# Reading a helical interface on a fumarate lyase N-terminal domain

Target, a fumarate lyase N-terminal domain-containing protein from Eurotiales: MYISAFDSRMFRNLFGTEEIRRIFTDEAYAQYLVHTEAALARAESMVGVIPRDAGAAITAALDTVKLDFERLSQETEIVGYPVLPLVMQLVQHTPEAMGKYIHWGATTQDIMDVASMLKMKEGLKLVERELDTLIEILTSLSEKHRDTLVGHLQT

Starting binder, an 82-residue minibinder: GLEDALEVALEQFGDLIGEDFEEAMEEVLEFFKEELEDGDGDDESKIEEKFSKKFLKKDPKYLLAFRIFLLFLRVLRAASSS

## The site

The target offers a mostly helical surface. One part runs from H35 to V47 and another from D110 to L124, with loop residues V49 and W104 to A106 at one end. Helix 1 of the binder lies over the first part and reaches K121. Helix 4 crosses from L124, past M117 and D110, to W104.

All structures and outcomes here are computed, not measured: each effect comes from comparing how a structure prediction model scores the interfaces. Each mutant is compared with the reference, the best design so far, and replaces it only by ranking higher.

## Helix 4 and helix 1 on the target helices

The first mutant carries two substitutions in helix 4, L to M at position 63 and L to E at position 71. It ranks far lower than the reference. L63 packs against the target's M117, and L71 against A106 and D110; the mutant has no reliable predicted placement, so its new contacts cannot be read. E71 would put a negative charge near D110, a likely source of trouble, though the pair leaves the blame unassigned.

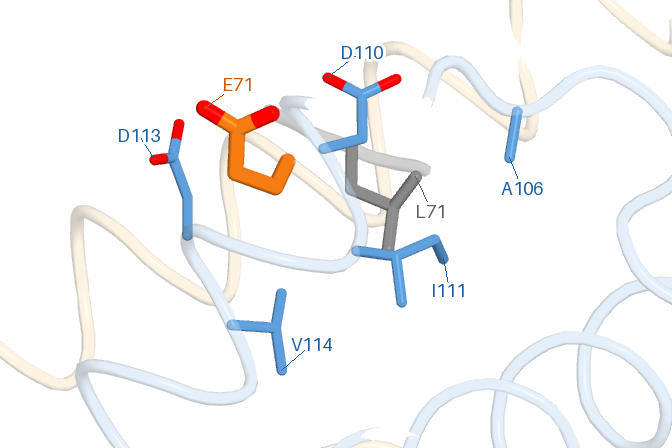
Close-up of L to E at position 71, with the old side chain in gray, the new one in orange and target residues A106, D110, I111, D113 and V114 in blue. These views use one predicted model apiece and draw its polar contacts as dashes; the discussion ignores those that don't recur across predictions.

In helix 1, the next mutant combines V to A at position 8 with F to A at position 13. It is a poorer predicted binder. V8 touches the target's A43, M46 and V47, and A8 loses V47. F13 packs on A39 and L40, while A13 has no lasting contact. L16 gains T36 and A39, but Q12 loses its backbone hydrogen bond to R42 and F72 loses E44 and V47. Two smaller side chains probably leave less nonpolar contact.

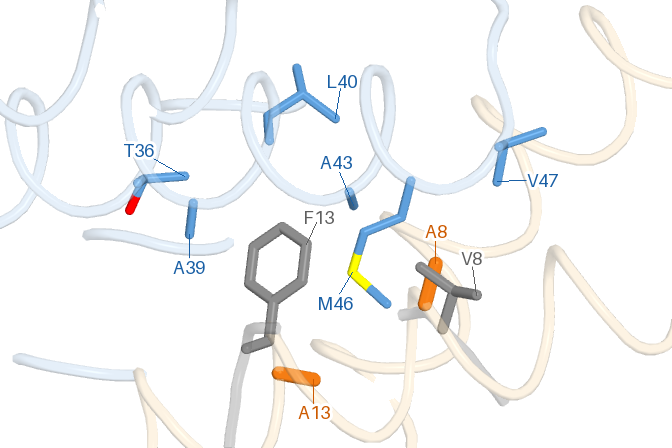
Close-up of V to A at position 8 and F to A at position 13, with target residues T36, A39, L40, A43, M46 and V47.

Back in helix 4, L to M at position 64 is paired with R to V at position 67. This mutant is predicted to bind far more weakly. L64 sits on the target's M117 and L118, and R67 on D113; no trustworthy pose shows what replaces them. Valine removes a positive charge beside acidic D113, which may contribute, but the two effects cannot be separated.

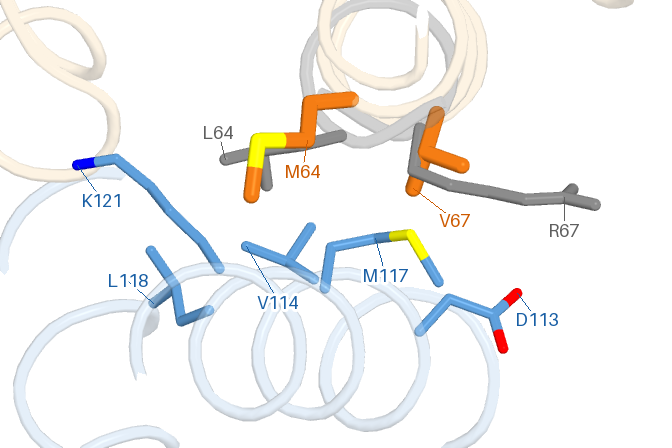
Close-up of L to M at position 64 and R to V at position 67, with target residues D113, V114, M117, L118 and K121.

## The W104 loop and the middle of the site

Near the end of helix 4, A to Y at position 78 ranks higher and becomes the reference. A78 has no steady contact with the target, whereas Y78 packs on W104 and G105. A large aromatic side chain probably suits the neighborhood of a tryptophan better than a small methyl group does.

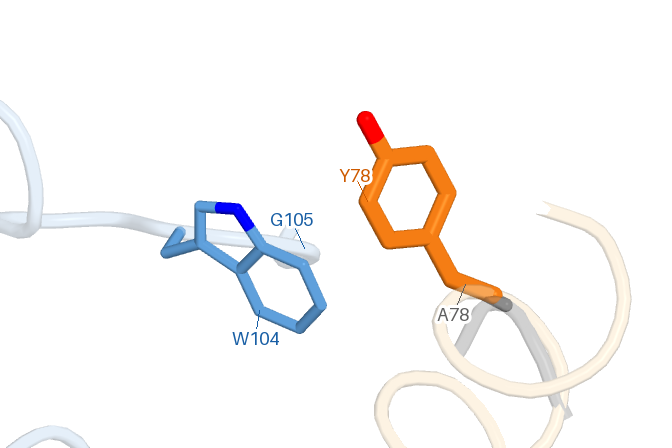
Close-up of A to Y at position 78, with target residues W104 and G105.

The next mutant joins L to S at position 16 in helix 1 and V to L at position 75 in helix 4. It is a far poorer predicted binder, and the reference stays. L16 packs on the target's H35 and L118, but S16 only grazes H35. V75 touches E44, W104, G105 and A106; L75 keeps just E44 and G105. The binder also shifts, losing backbone hydrogen bonds from Q12 to R42 and from L16 and I17 to K121. Small, polar serine is a plausible weak point, but the substitutions are not isolated.

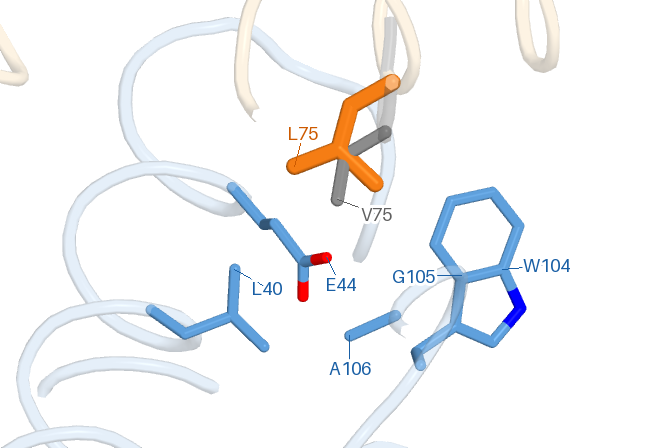
Close-up of V to L at position 75, with target residues L40, E44, W104, G105 and A106.

At position 67 of helix 4, R to L ranks far lower than the reference. R67 packs on the target's D113; L67 still does, and adds M117, yet the binder shifts. An extra contact therefore does not rescue this mutant. Losing the positive charge beside D113 is the likeliest cost.

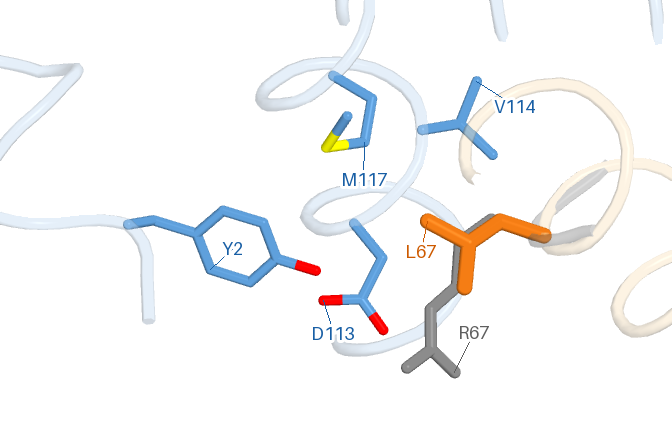
Close-up of R to L at position 67, with target residues Y2, D113, V114 and M117.

Y to R at position 78 ranks about level with the reference, which keeps Y78. The tyrosine's packing on W104 and G105 gives way to a side-chain hydrogen bond to the backbone of G105 and a salt bridge with D110. Aromatic packing and charge pairing seem to be roughly equal answers here.

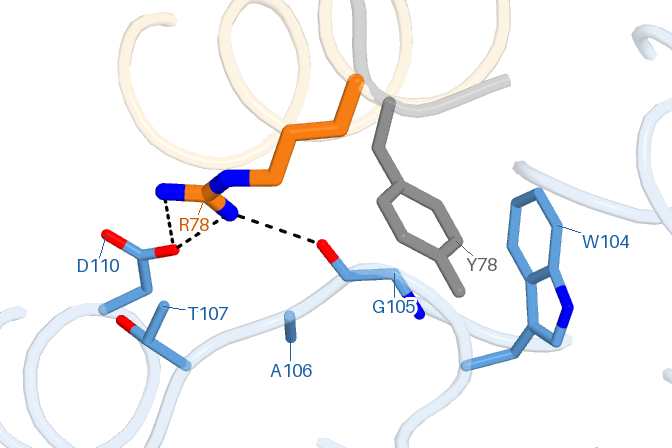
Close-up of Y to R at position 78, with target residues W104, G105, A106, T107 and D110.

## Along helix 4, with a turn to helix 1

L to K at position 64 and L to E at position 71 come together in the next mutant, which is predicted to bind far more weakly. L64 packs on the target's M117 and L118, and L71 on D110 and I111. Again, the mutant has no dependable pose. Both substitutions replace nonpolar side chains with charged ones on a partly nonpolar surface, a probable burden whose shares remain unknown.

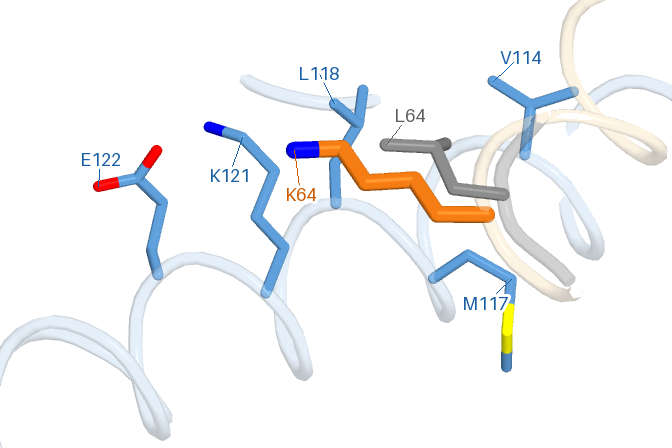
Close-up of L to K at position 64, the mutant laid onto the earlier design's pose, with target residues V114, M117, L118, K121 and E122.

Q to T at position 12 in helix 1 is tested with P to V at position 60 in helix 4. The pair is a better predicted binder, and both substitutions enter the reference. T12 retains everything Q12 has: the backbone hydrogen bond to the target's R42 and packing on R42, A43 and M46. V60 keeps M120 and L124 and adds K121. That small gain may help, but the contacts do not show which substitution matters.

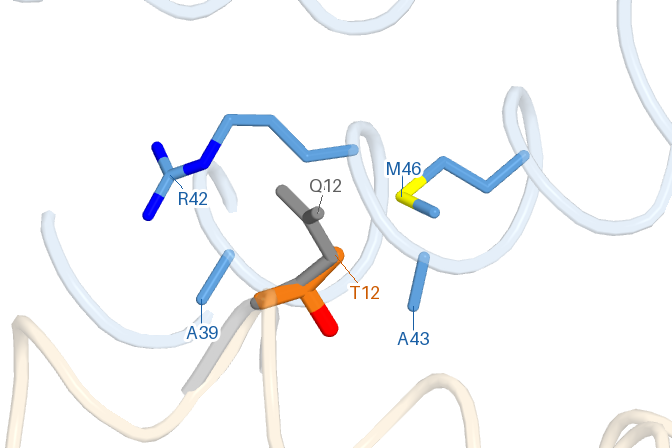
Close-up of Q to T at position 12, with target residues A39, R42, A43 and M46.

R to S at position 67 ranks lower than the reference. R67 now packs on the target's D113 and V114 and forms a salt bridge with D113. S67 still touches both residues, but the salt bridge is gone. Serine has no charge to offer the aspartate, which fits the loss.

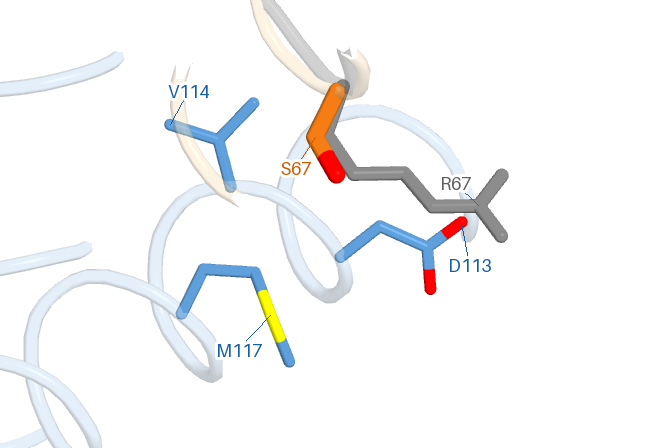
Close-up of R to S at position 67, with target residues D113, V114 and M117.

Further along helix 4, F to M at position 72 gives a poorer predicted binder. F72 reaches the target's L40, A43, E44 and V47, while M72 holds only A43. Nearby, V75 loses A106. Methionine is nonpolar too, so the loss probably reflects the missing bulk of the aromatic ring.

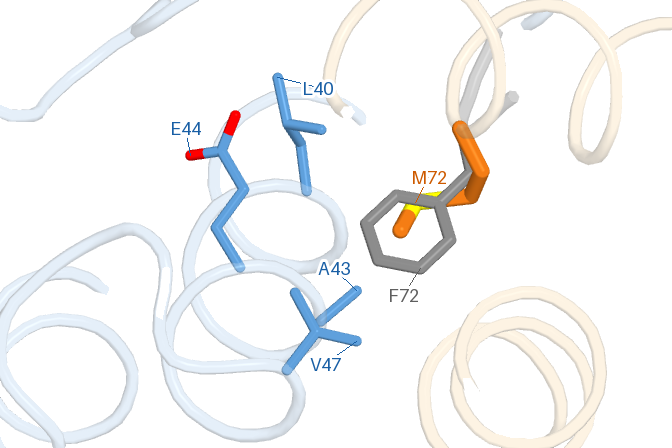
Close-up of F to M at position 72, with target residues L40, A43, E44 and V47.

I to V at position 68 is predicted to bind far more weakly. Both side chains pack on the target's V114. Around them, T12 loses M46, F72 loses L40 and V75 loses A106, while R74 gains T107. Valine is slightly smaller and may fill the space less well, though the contacts only partly account for so large a drop.

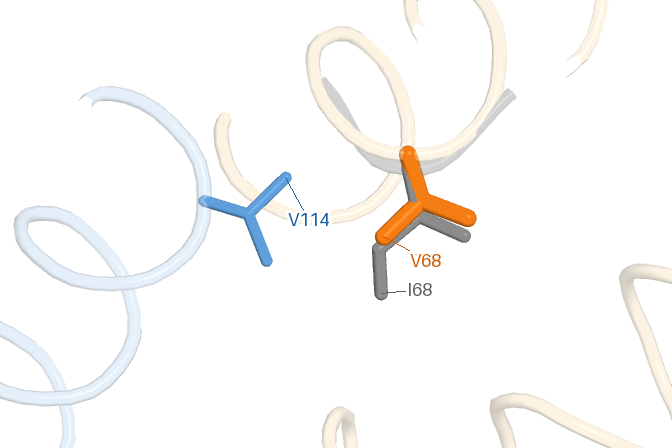
Close-up of I to V at position 68, with target residue V114.

With L to V at position 71, the mutant ranks far lower than the reference. L71 packs on the target's D110 and I111; V71 keeps D110 alone. L63 also loses M117, R67 loses D113 and F72 loses L40. The shorter side chain probably cannot cover the same nonpolar surface.

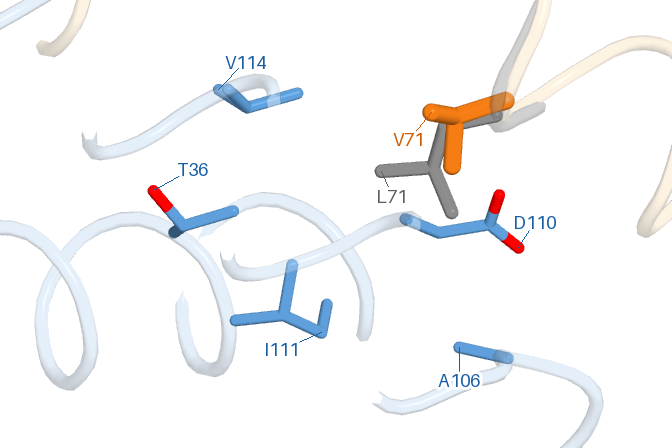
Close-up of L to V at position 71, with target residues T36, A106, D110, I111 and V114.

The next mutant pairs L to Q at position 64 with A to L at position 79, both in helix 4. It is a far poorer predicted binder. Q64 keeps the target's M117 but loses L118, and L79 loses the V49 and W104 contacts that A79 makes. R67 gains M117 and L76 gains V49, while T12 loses its backbone hydrogen bond to R42 and its packing on M46, and V60 loses M120. Polar glutamine and bulkier leucine may both fit poorly, but neither is tested alone.

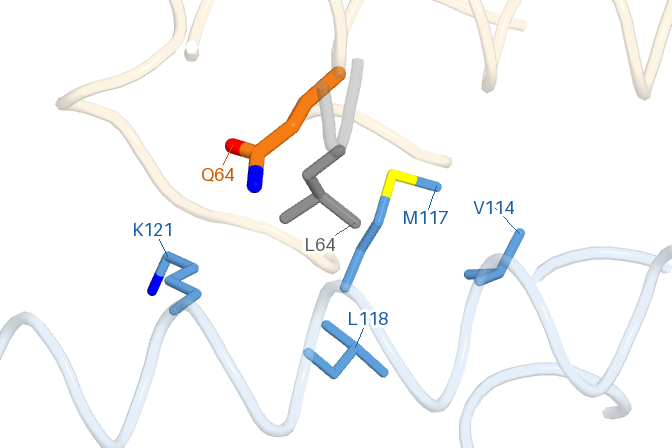
Close-up of L to Q at position 64, with target residues V114, M117, L118 and K121.

L to R at position 63 ranks higher, and R63 joins the reference. Leucine and arginine both pack on the target's M117, and neighboring L64 gains K121. Arginine's long side chain can evidently keep the methionine contact, but the contacts explain little of the improvement.

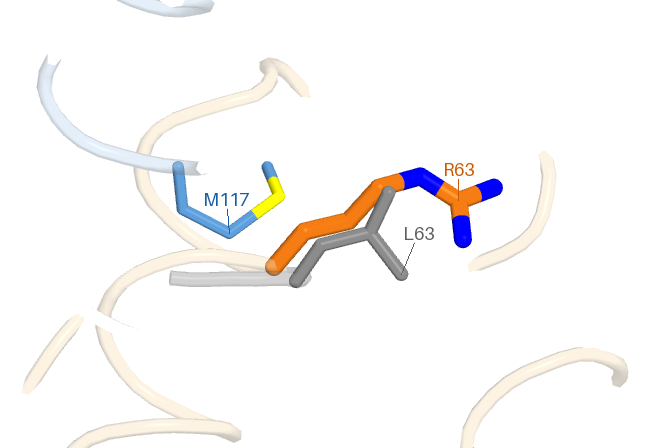
Close-up of L to R at position 63, with target residue M117.

## The helix 1 face and the far end of helix 4

L to R at position 16 in helix 1 accompanies A to H at position 79 in helix 4. The mutant ranks far lower than the reference. L16 packs on the target's H35 and L118, and A79 on V49 and W104; no confident placement shows what follows. A charged side chain in place of leucine probably suits L118 poorly, but histidine may share the blame.

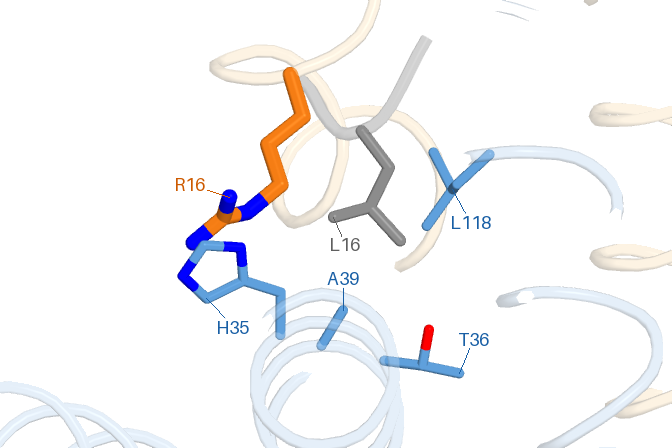
Close-up of L to R at position 16, the mutant laid onto the earlier design's pose, with target residues H35, T36, A39 and L118.

V to A at position 8, now on its own, is predicted to bind far more weakly. A8 keeps the target's A43 and M46 but loses V47. T12 gains A39 but loses M46, F13 trades L40 for T36, I17 gains packing on K121 and L64 loses it. Alanine's smaller nonpolar surface is the likely cause.

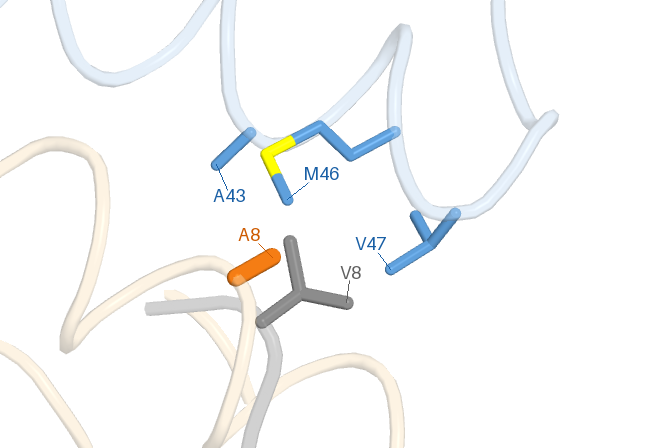
Close-up of V to A at position 8, with target residues A43, M46 and V47.

## The final interface

The best design is the reference carrying T12, V60, R63 and Y78, and it ranks far higher than the starting binder.

Final binder: GLEDALEVALETFGDLIGEDFEEAMEEVLEFFKEELEDGDGDDESKIEEKFSKKFLKKDVKYRLAFRIFLLFLRVLRYASSS

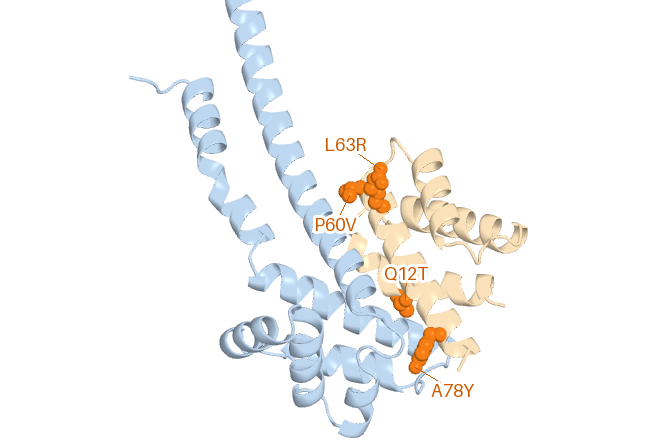
The whole final complex, with the target in pale blue, the binder in pale orange and the side chains that differ from the start as orange spheres.

## What this target wants from a binder

The predictions favor a nonpolar core with charge placed at its edges. In helix 4, position 71 wants leucine over D110 and I111: valine fails alone, and glutamate appears in two failing pairs. Position 68 wants isoleucine on V114, and position 72 wants phenylalanine against L40, A43, E44 and V47. In helix 1, position 8 wants valine rather than alanine.

Position 67 wants arginine beside D113, since leucine and serine each rank lower alone. Position 78 accepts tyrosine on W104 and G105, or arginine near D110, about equally. Arginine is also favored at position 63, on M117.

Other lessons are less certain. Leucine looks best at positions 16 and 64, and alanine at 79, but their replacements were tried only in pairs. The same holds for phenylalanine at 13 and valine at 75, and the gain from T12 and V60 is shared. What to avoid is trimming the nonpolar core, placing an acid near D110, or giving up the positive charge beside D113.